# Designing a minibinder against a Stomatobaculum ribosomal protein

The target was an L7Ae/L30e/S12e/Gadd45 family ribosomal protein from Stomatobaculum.

Target sequence: MKDMGKQTEHLRLKVLRALGMAQRAGRLASGEFMTEREIQSFRATLVIVAEDASEQTKKKFRNKCEFYEVPFVCFSTMGELGKAIGKEQRASLALCDEGFTKAVLALLEQIGGEQDES

Starting binder sequence: ARERLLRLARRDGDAARAVLRFAEVARRRRMSREEIEEQAARLAEIHEENPSLEPVPEELRREVERLVEELPQ

Backbone model:
């Protein structure tokens, strides 16, 4: 697969764009405090933690999401996530909408599948 | 904690959906009465501080009421 880098980058940009849309729609919370609150309040439908966040942060949110049965992914970087939603660096995000969550998970699955075609 | 959750679920649609998810998780994890009380109080405090204007669909209200009534008291 000779164009995997271009296809993967295109899909990554679609995810980031969807996160920005969710933020503008009022269906996204960001930052460790607010992400944790959205999990515990059962509003969060998907939690995204930056791949360059600390292992402690990743472990905390992975464990919390497992308990509250919220889908969890590591994706992108703190810089990219912050920029996507019009903010500074963000280690964690919570999507609070089933529609946005379904769309984002579908894109992430495509990214995983295309990376495996090497 | 049942009465508090029902009040929230009747008030706004975001709270109702959250209470629905809570009730489903509580059942699947077989939460004890004490754990349900603790988690319900936390959930209720957060939603009471952050009210929504979203209306509660009738079907959602009925389903939440059914599931909450099934939780250990």
């Amino acid at each position: 697969m000779k164009d995997m880098g271009k296809q993967t980058e295109h899909l990554r940009l679609k995810v980031l764009r969807a996160l920005g849309m969710a933020q503008r729609a009022g269906r996204l919370a960001s930052g460790e405090f607010m992400t944790e609150r959205e999990i515990q309040s059962f509003r969060a439908t998907l939690v995204i933690v930056a791949e360059d966040a600390s292992e402690q942060t990743k472990k905390k949110f992975r464990n919390k999401c497992e308990f509250y049965e919220v889908p969890f992914v590591c994706f992108s970087t703190m810089g990219e996530l912050g920029k996507a939603i019009g903010k500074e660096q963000r280690a964690s995000l919570a999507l609070c909408d089933e529609g946005f969550t379904k769309a984002v998970l579908a894109l992430l699955e495509q990214i995983g599948g295309e990376q495996d075609e090497s | 904690a049942r009465e508090r959750l029902l009040r929230l679920a009747r008030r706004d649609g975001d709270a109702a959906r959250a209470v629905l998810r809570f009730a489903e998780v509580a059942r699947r994890r077989r939460m004890s009465r004490e754990e349900i009380e603790e988690q319900a109080a936390r959930l209720a405090e957060i939603h009471e501080e952050n009210p929504s204007l979203e209306p509660v669909p009738e079907e959602l209200r009925r389903e939440v009421e059914r599931l909450v009534e099934e939780l250990p008291q």

All structures and binding outcomes described here were computed rather than measured.

1. Changing Phe22 to Asp in helix 2 of the starting binder, the first template, decreased predicted affinity sharply. The Phe22 ring had rested against target Phe42, whereas the variant could not be placed reliably on the target. Trading an aromatic contact for a charge beside a nonpolar ring was the likely cause.

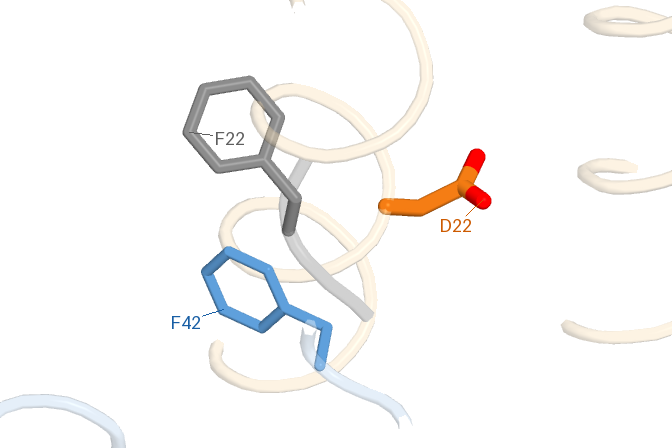
Phe22 to Asp beside target Phe42, with the old side chain in gray, the new one in orange and the target in blue. Throughout, dashed lines are the polar contacts of just the one model drawn; the discussion ignores those that don't recur across predictions.

2. Gln39 to Asn, in helix 3, left predicted affinity about the same, and the template was kept. Both amides formed a hydrogen bond to target Tyr68, which probably explains why the shorter side chain was tolerated.

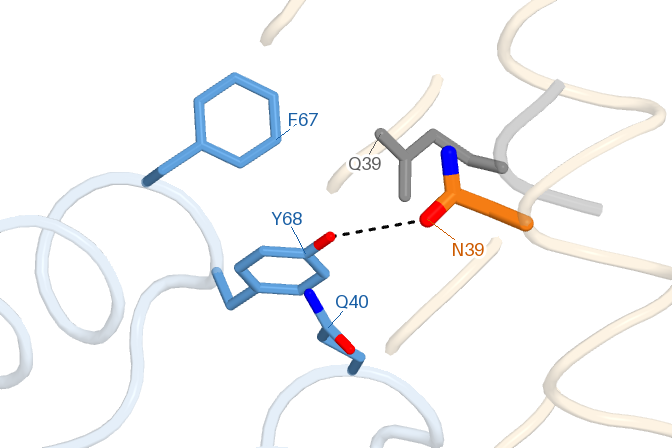
Gln39 to Asn, with target Gln40, Phe67 and Tyr68.

3. Predicted affinity decreased when Arg21 in helix 2 was changed to Met. The arginine had lain against target Phe42, donated a hydrogen bond to its backbone and formed a salt bridge with target Glu98. Methionine preserved only the packing, suggesting that the charged, hydrogen-bonding tip of arginine mattered.

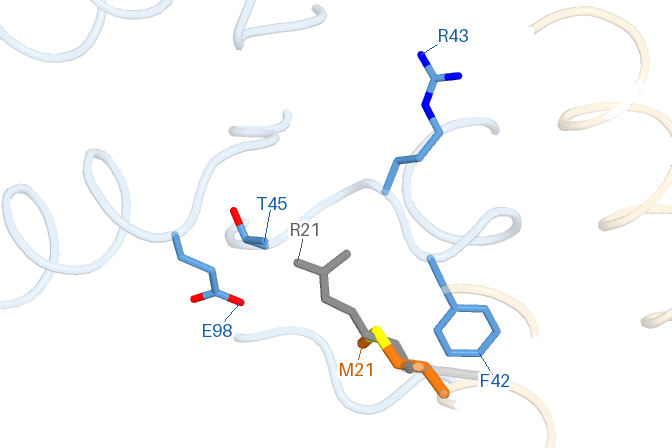
Arg21 to Met, with target Phe42, Arg43, Thr45 and Glu98.

4. Arg29 to His, in helix 2, lowered predicted affinity. Histidine kept the packing and backbone hydrogen bond with target Phe67, but lost the hydrogen bond to the backbone of target Glu66 and the salt bridge with target Glu69. Binder Arg21 also lost its bridge to target Glu98. A shorter, largely neutral side chain seemed less suited to this acidic patch.

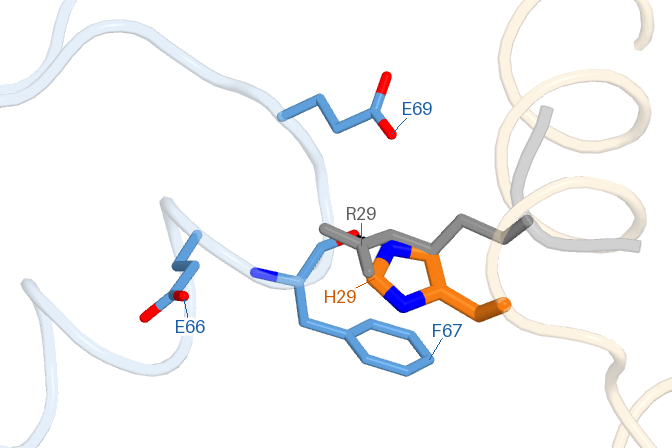
Arg29 to His, with target Glu66, Phe67 and Glu69.

5. With Ile46 to Val in helix 3, predicted affinity increased, and the variant became the template. Valine, smaller by a carbon, touched target Arg37 and Ser41 just as isoleucine had. Elsewhere, binder Arg21 gained a hydrogen bond to the backbone of target Ala44 and lost its salt bridge with target Glu98. These contacts did not clearly explain the gain.

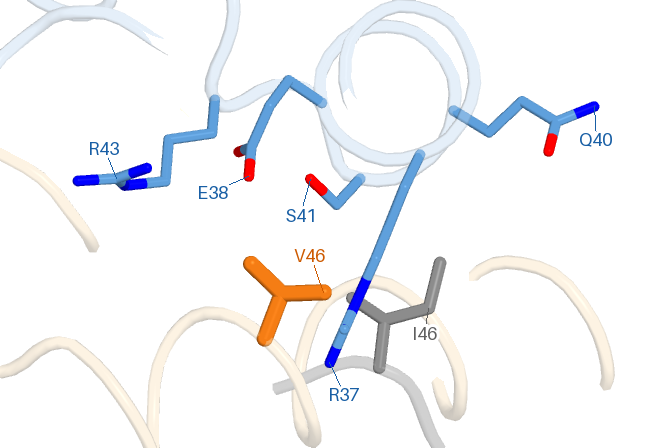
Ile46 to Val, with target Arg37, Glu38, Gln40, Ser41 and Arg43.

6. Asn50 to Glu, in the loop after helix 3, increased predicted affinity and was carried forward. Asparagine had simply leaned on target Arg43, while glutamate formed salt bridges with target Arg37 and Arg43. Binder Glu54 also gained a bridge to target Arg27, and binder Arg21 exchanged its hydrogen bond to target Ala44 for the earlier bridge to Glu98. A better charge match with the target's arginines probably accounted for the increase.

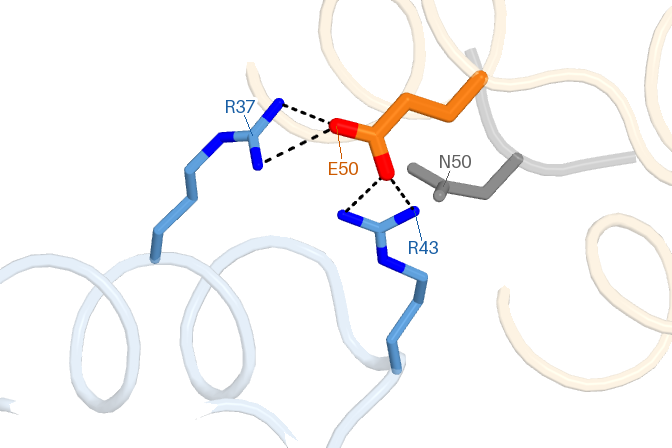
Asn50 to Glu, with target Arg37 and Arg43.

7. Changing Val25 to Met in helix 2 brought a large decrease in predicted affinity. Valine had fitted against target Phe42 and Glu69. Methionine still met Phe42 but reached target Tyr68 in place of Glu69, and binder Met31 lost its contact with target Phe67. The longer side chain may have crowded the site and disturbed neighboring packing.

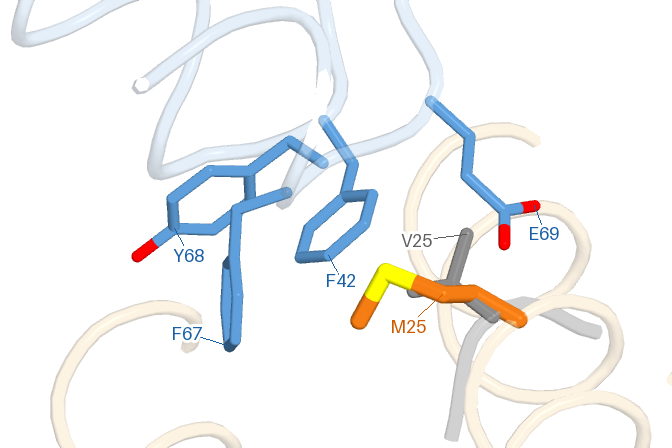
Val25 to Met, with target Phe42, Phe67, Tyr68 and Glu69.

8. Asp14 to Gln, in helix 2, decreased predicted affinity. In the template, Asp14 formed a salt bridge with target Arg27. The neutral glutamine lay against target Arg43 instead, and the bridge from binder Glu54 to target Arg27 disappeared too. The new packing apparently did not make up for the lost charge pairing.

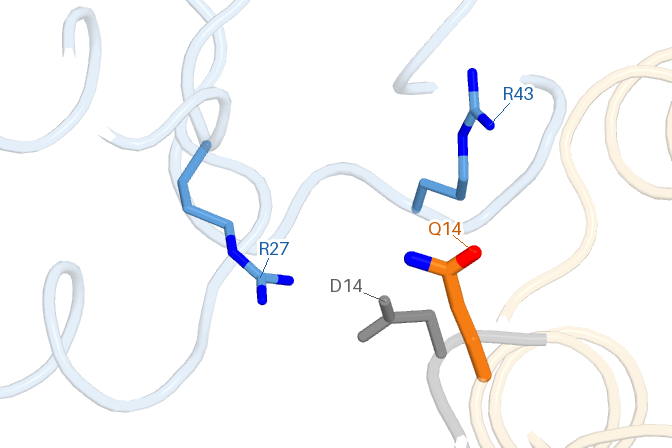
Asp14 to Gln, with target Arg27 and Arg43.

9. When Val25 in helix 2 was changed to Asp, predicted affinity fell steeply. No dependable binding arrangement emerged, so new contacts could not be assigned. In valine's place, a carboxylate would sit against the ring of target Phe42 and near the like charge of target Glu69, both plausibly unfavorable.

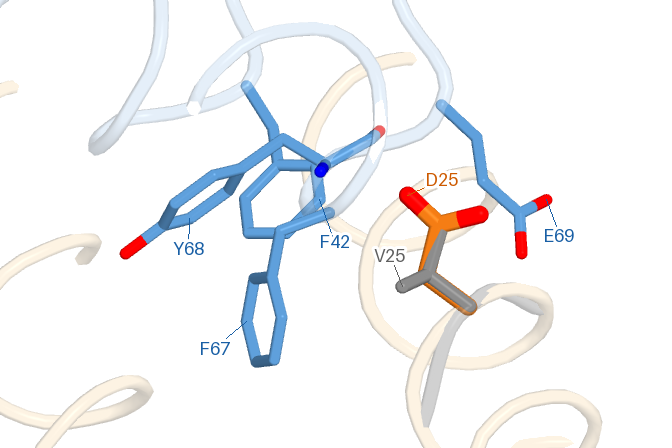
Val25 to Asp, laid onto the template's pose, with target Phe42, Phe67, Tyr68 and Glu69.

10. Val46 to Asp, in helix 3, greatly decreased predicted affinity. Aspartate stayed against target Ser41 and made a backbone hydrogen bond with target Arg43, but gave up valine's contact with target Arg37. Binder Gln39 also stopped packing against target Tyr68. Despite the nearby arginines, the new acid formed no salt bridge, so it may have paid the cost of shedding water with little in return.

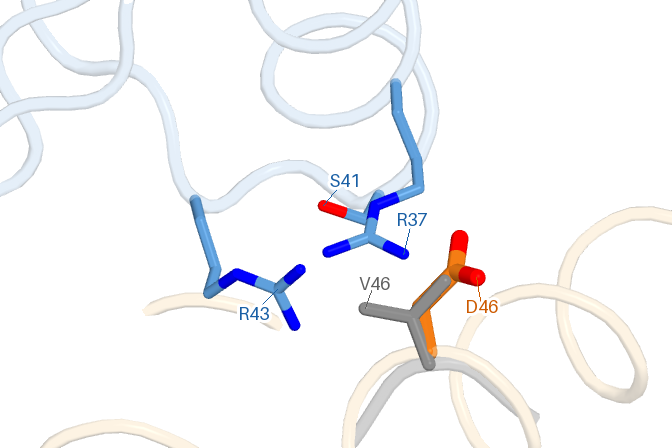
Val46 to Asp, with target Arg37, Ser41 and Arg43.

11. Changing Gln39 to His in helix 3 raised predicted affinity, and this variant became the template. Glutamine had both touched and hydrogen-bonded to target Tyr68. Histidine did the same and also reached target Phe67. Its flat ring probably suited these aromatic neighbors while still supplying a polar atom for the hydrogen bond.

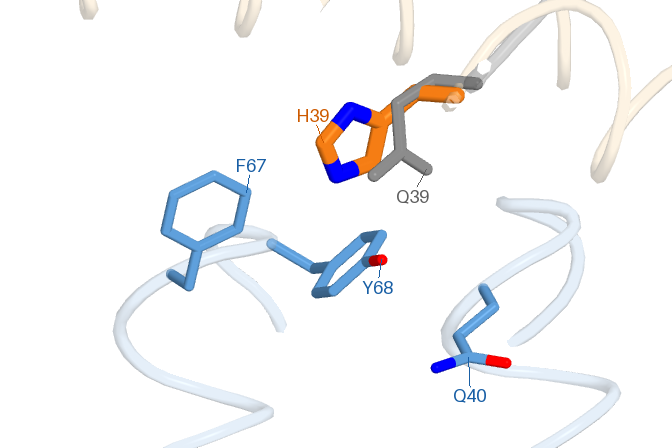
Gln39 to His, with target Gln40, Phe67 and Tyr68.

12. Phe22 to Trp, in helix 2, produced a large decrease in predicted affinity. Either ring lay against target Phe42, so the contacts alone did not explain the result. Taken with the earlier aspartate variant, it suggested that this position needed a nonpolar side chain of about phenylalanine's size and shape.

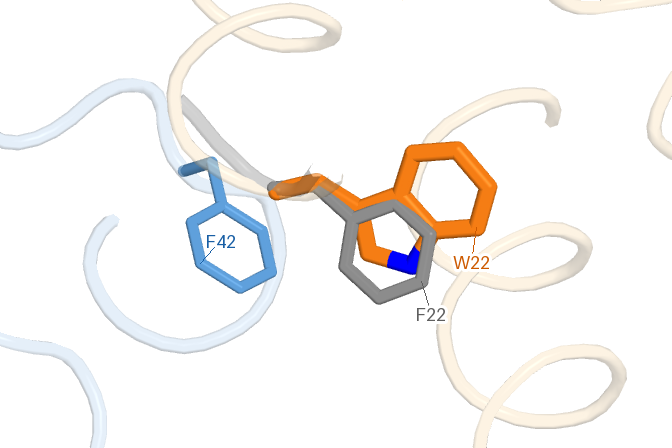
Phe22 to Trp, with target Phe42.

13. After Arg33 in helix 3 was changed to Ala, predicted affinity was essentially unchanged. Neither residue made lasting contact with the target, consistent with a position outside the interface. The template kept its arginine.

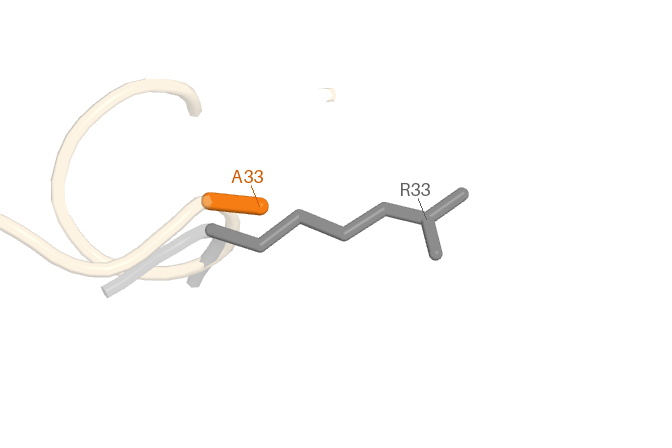
Arg33 to Ala, with no target residue near enough to be drawn.

14. Arg29 to Thr, in helix 2, reduced predicted affinity. In this template, Arg29 no longer showed its original polar contacts but still lay against target Phe67. Threonine only grazed that ring, probably because it was too short to cover it.

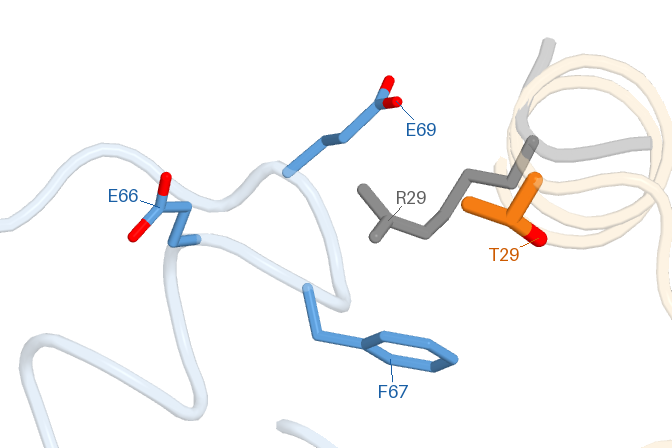
Arg29 to Thr, with target Glu66, Phe67 and Glu69.

15. With Arg21 to Tyr in helix 2, predicted affinity decreased sharply. Tyrosine kept the packing against target Phe42 but lost the hydrogen bond to its backbone and the salt bridge with target Glu98. Binder Glu54 also parted from target Arg27. As with methionine, packing alone seemed insufficient, and the rigid ring may have been harder to accommodate.

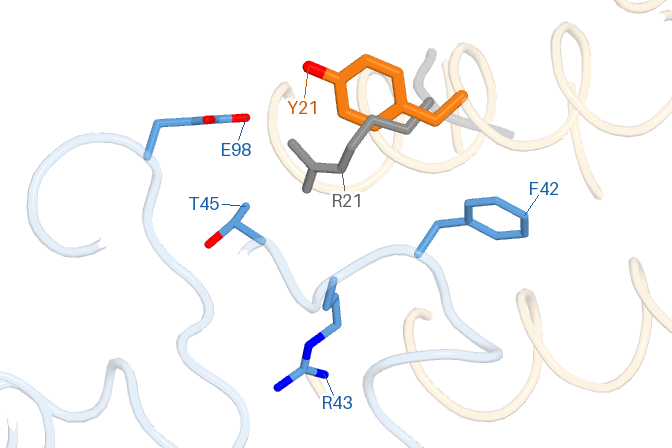
Arg21 to Tyr, with target Phe42, Arg43, Thr45 and Glu98.

16. Changing Arg29 to Glu in helix 2 caused a steep decrease in predicted affinity. Arginine had covered target Phe67, whereas the variant's placement on the target was too uncertain to read contacts from. Repulsion from target Glu66 and Glu69 could explain why glutamate fared worse than histidine or threonine had against their templates.

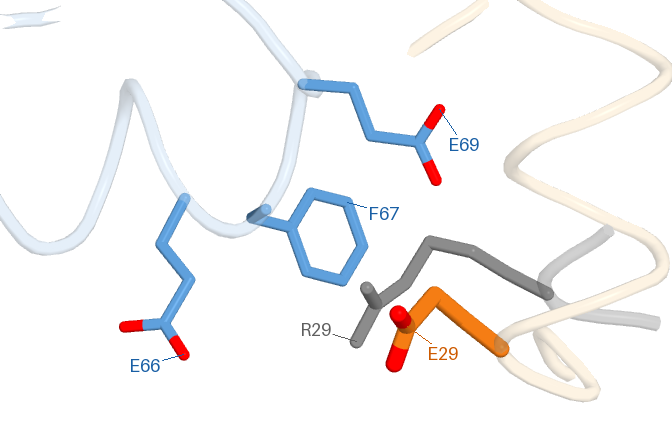
Arg29 to Glu, with target Glu66, Phe67 and Glu69.

The best design was variant 11, which carried Ile46 to Val, Asn50 to Glu and Gln39 to His. Its predicted affinity was far higher than that of the starting binder, and its interface was modelled with confidence.

Final binder sequence: ARERLLRLARRDGDAARAVLRFAEVARRRRMSREEIEEHAARLAEVHEEEPSLEPVPEELRREVERLVEELPQ

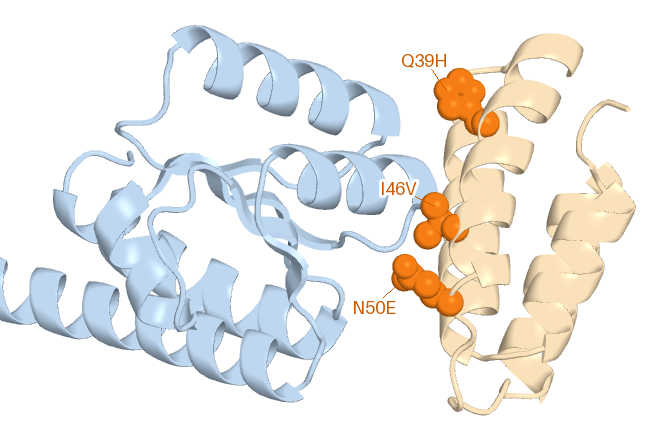
The final complex, with the target in pale blue, the binder in pale orange and the changed side chains His39, Val46 and Glu50 as orange spheres.

The predictions favored a binder that surrounded target Phe42 with closely fitted side chains, supplied here by Ala18, Arg21, Phe22, Val25 and Leu43. Phenylalanine at binder position 22 and valine at 25 were strongly preferred to the larger or acidic replacements tried. Position 21 favored arginine, which combined packing with a hydrogen bond to the target backbone and a salt bridge to target Glu98.

Near target Phe67 and Tyr68, the predictions favored histidine at binder position 39, a ring able to both pack and hydrogen-bond, and the long, positive arginine at 29. Facing target Arg27, Arg37 and Arg43, they favored acids at binder positions 14 and 50. Binder Glu49 and Glu54 joined that charge network, and binder His47 hydrogen-bonded to the backbone of target Ser41, although these residues were never varied. Binder position 46 did best with a small nonpolar valine, even beside the target's arginines.

The changes to avoid, according to the predictions, were acids at binder positions 22, 25, 29 and 46, extra bulk at 22 and 25, replacement of the arginines at 21 and 29, and loss of the negative charge at 14.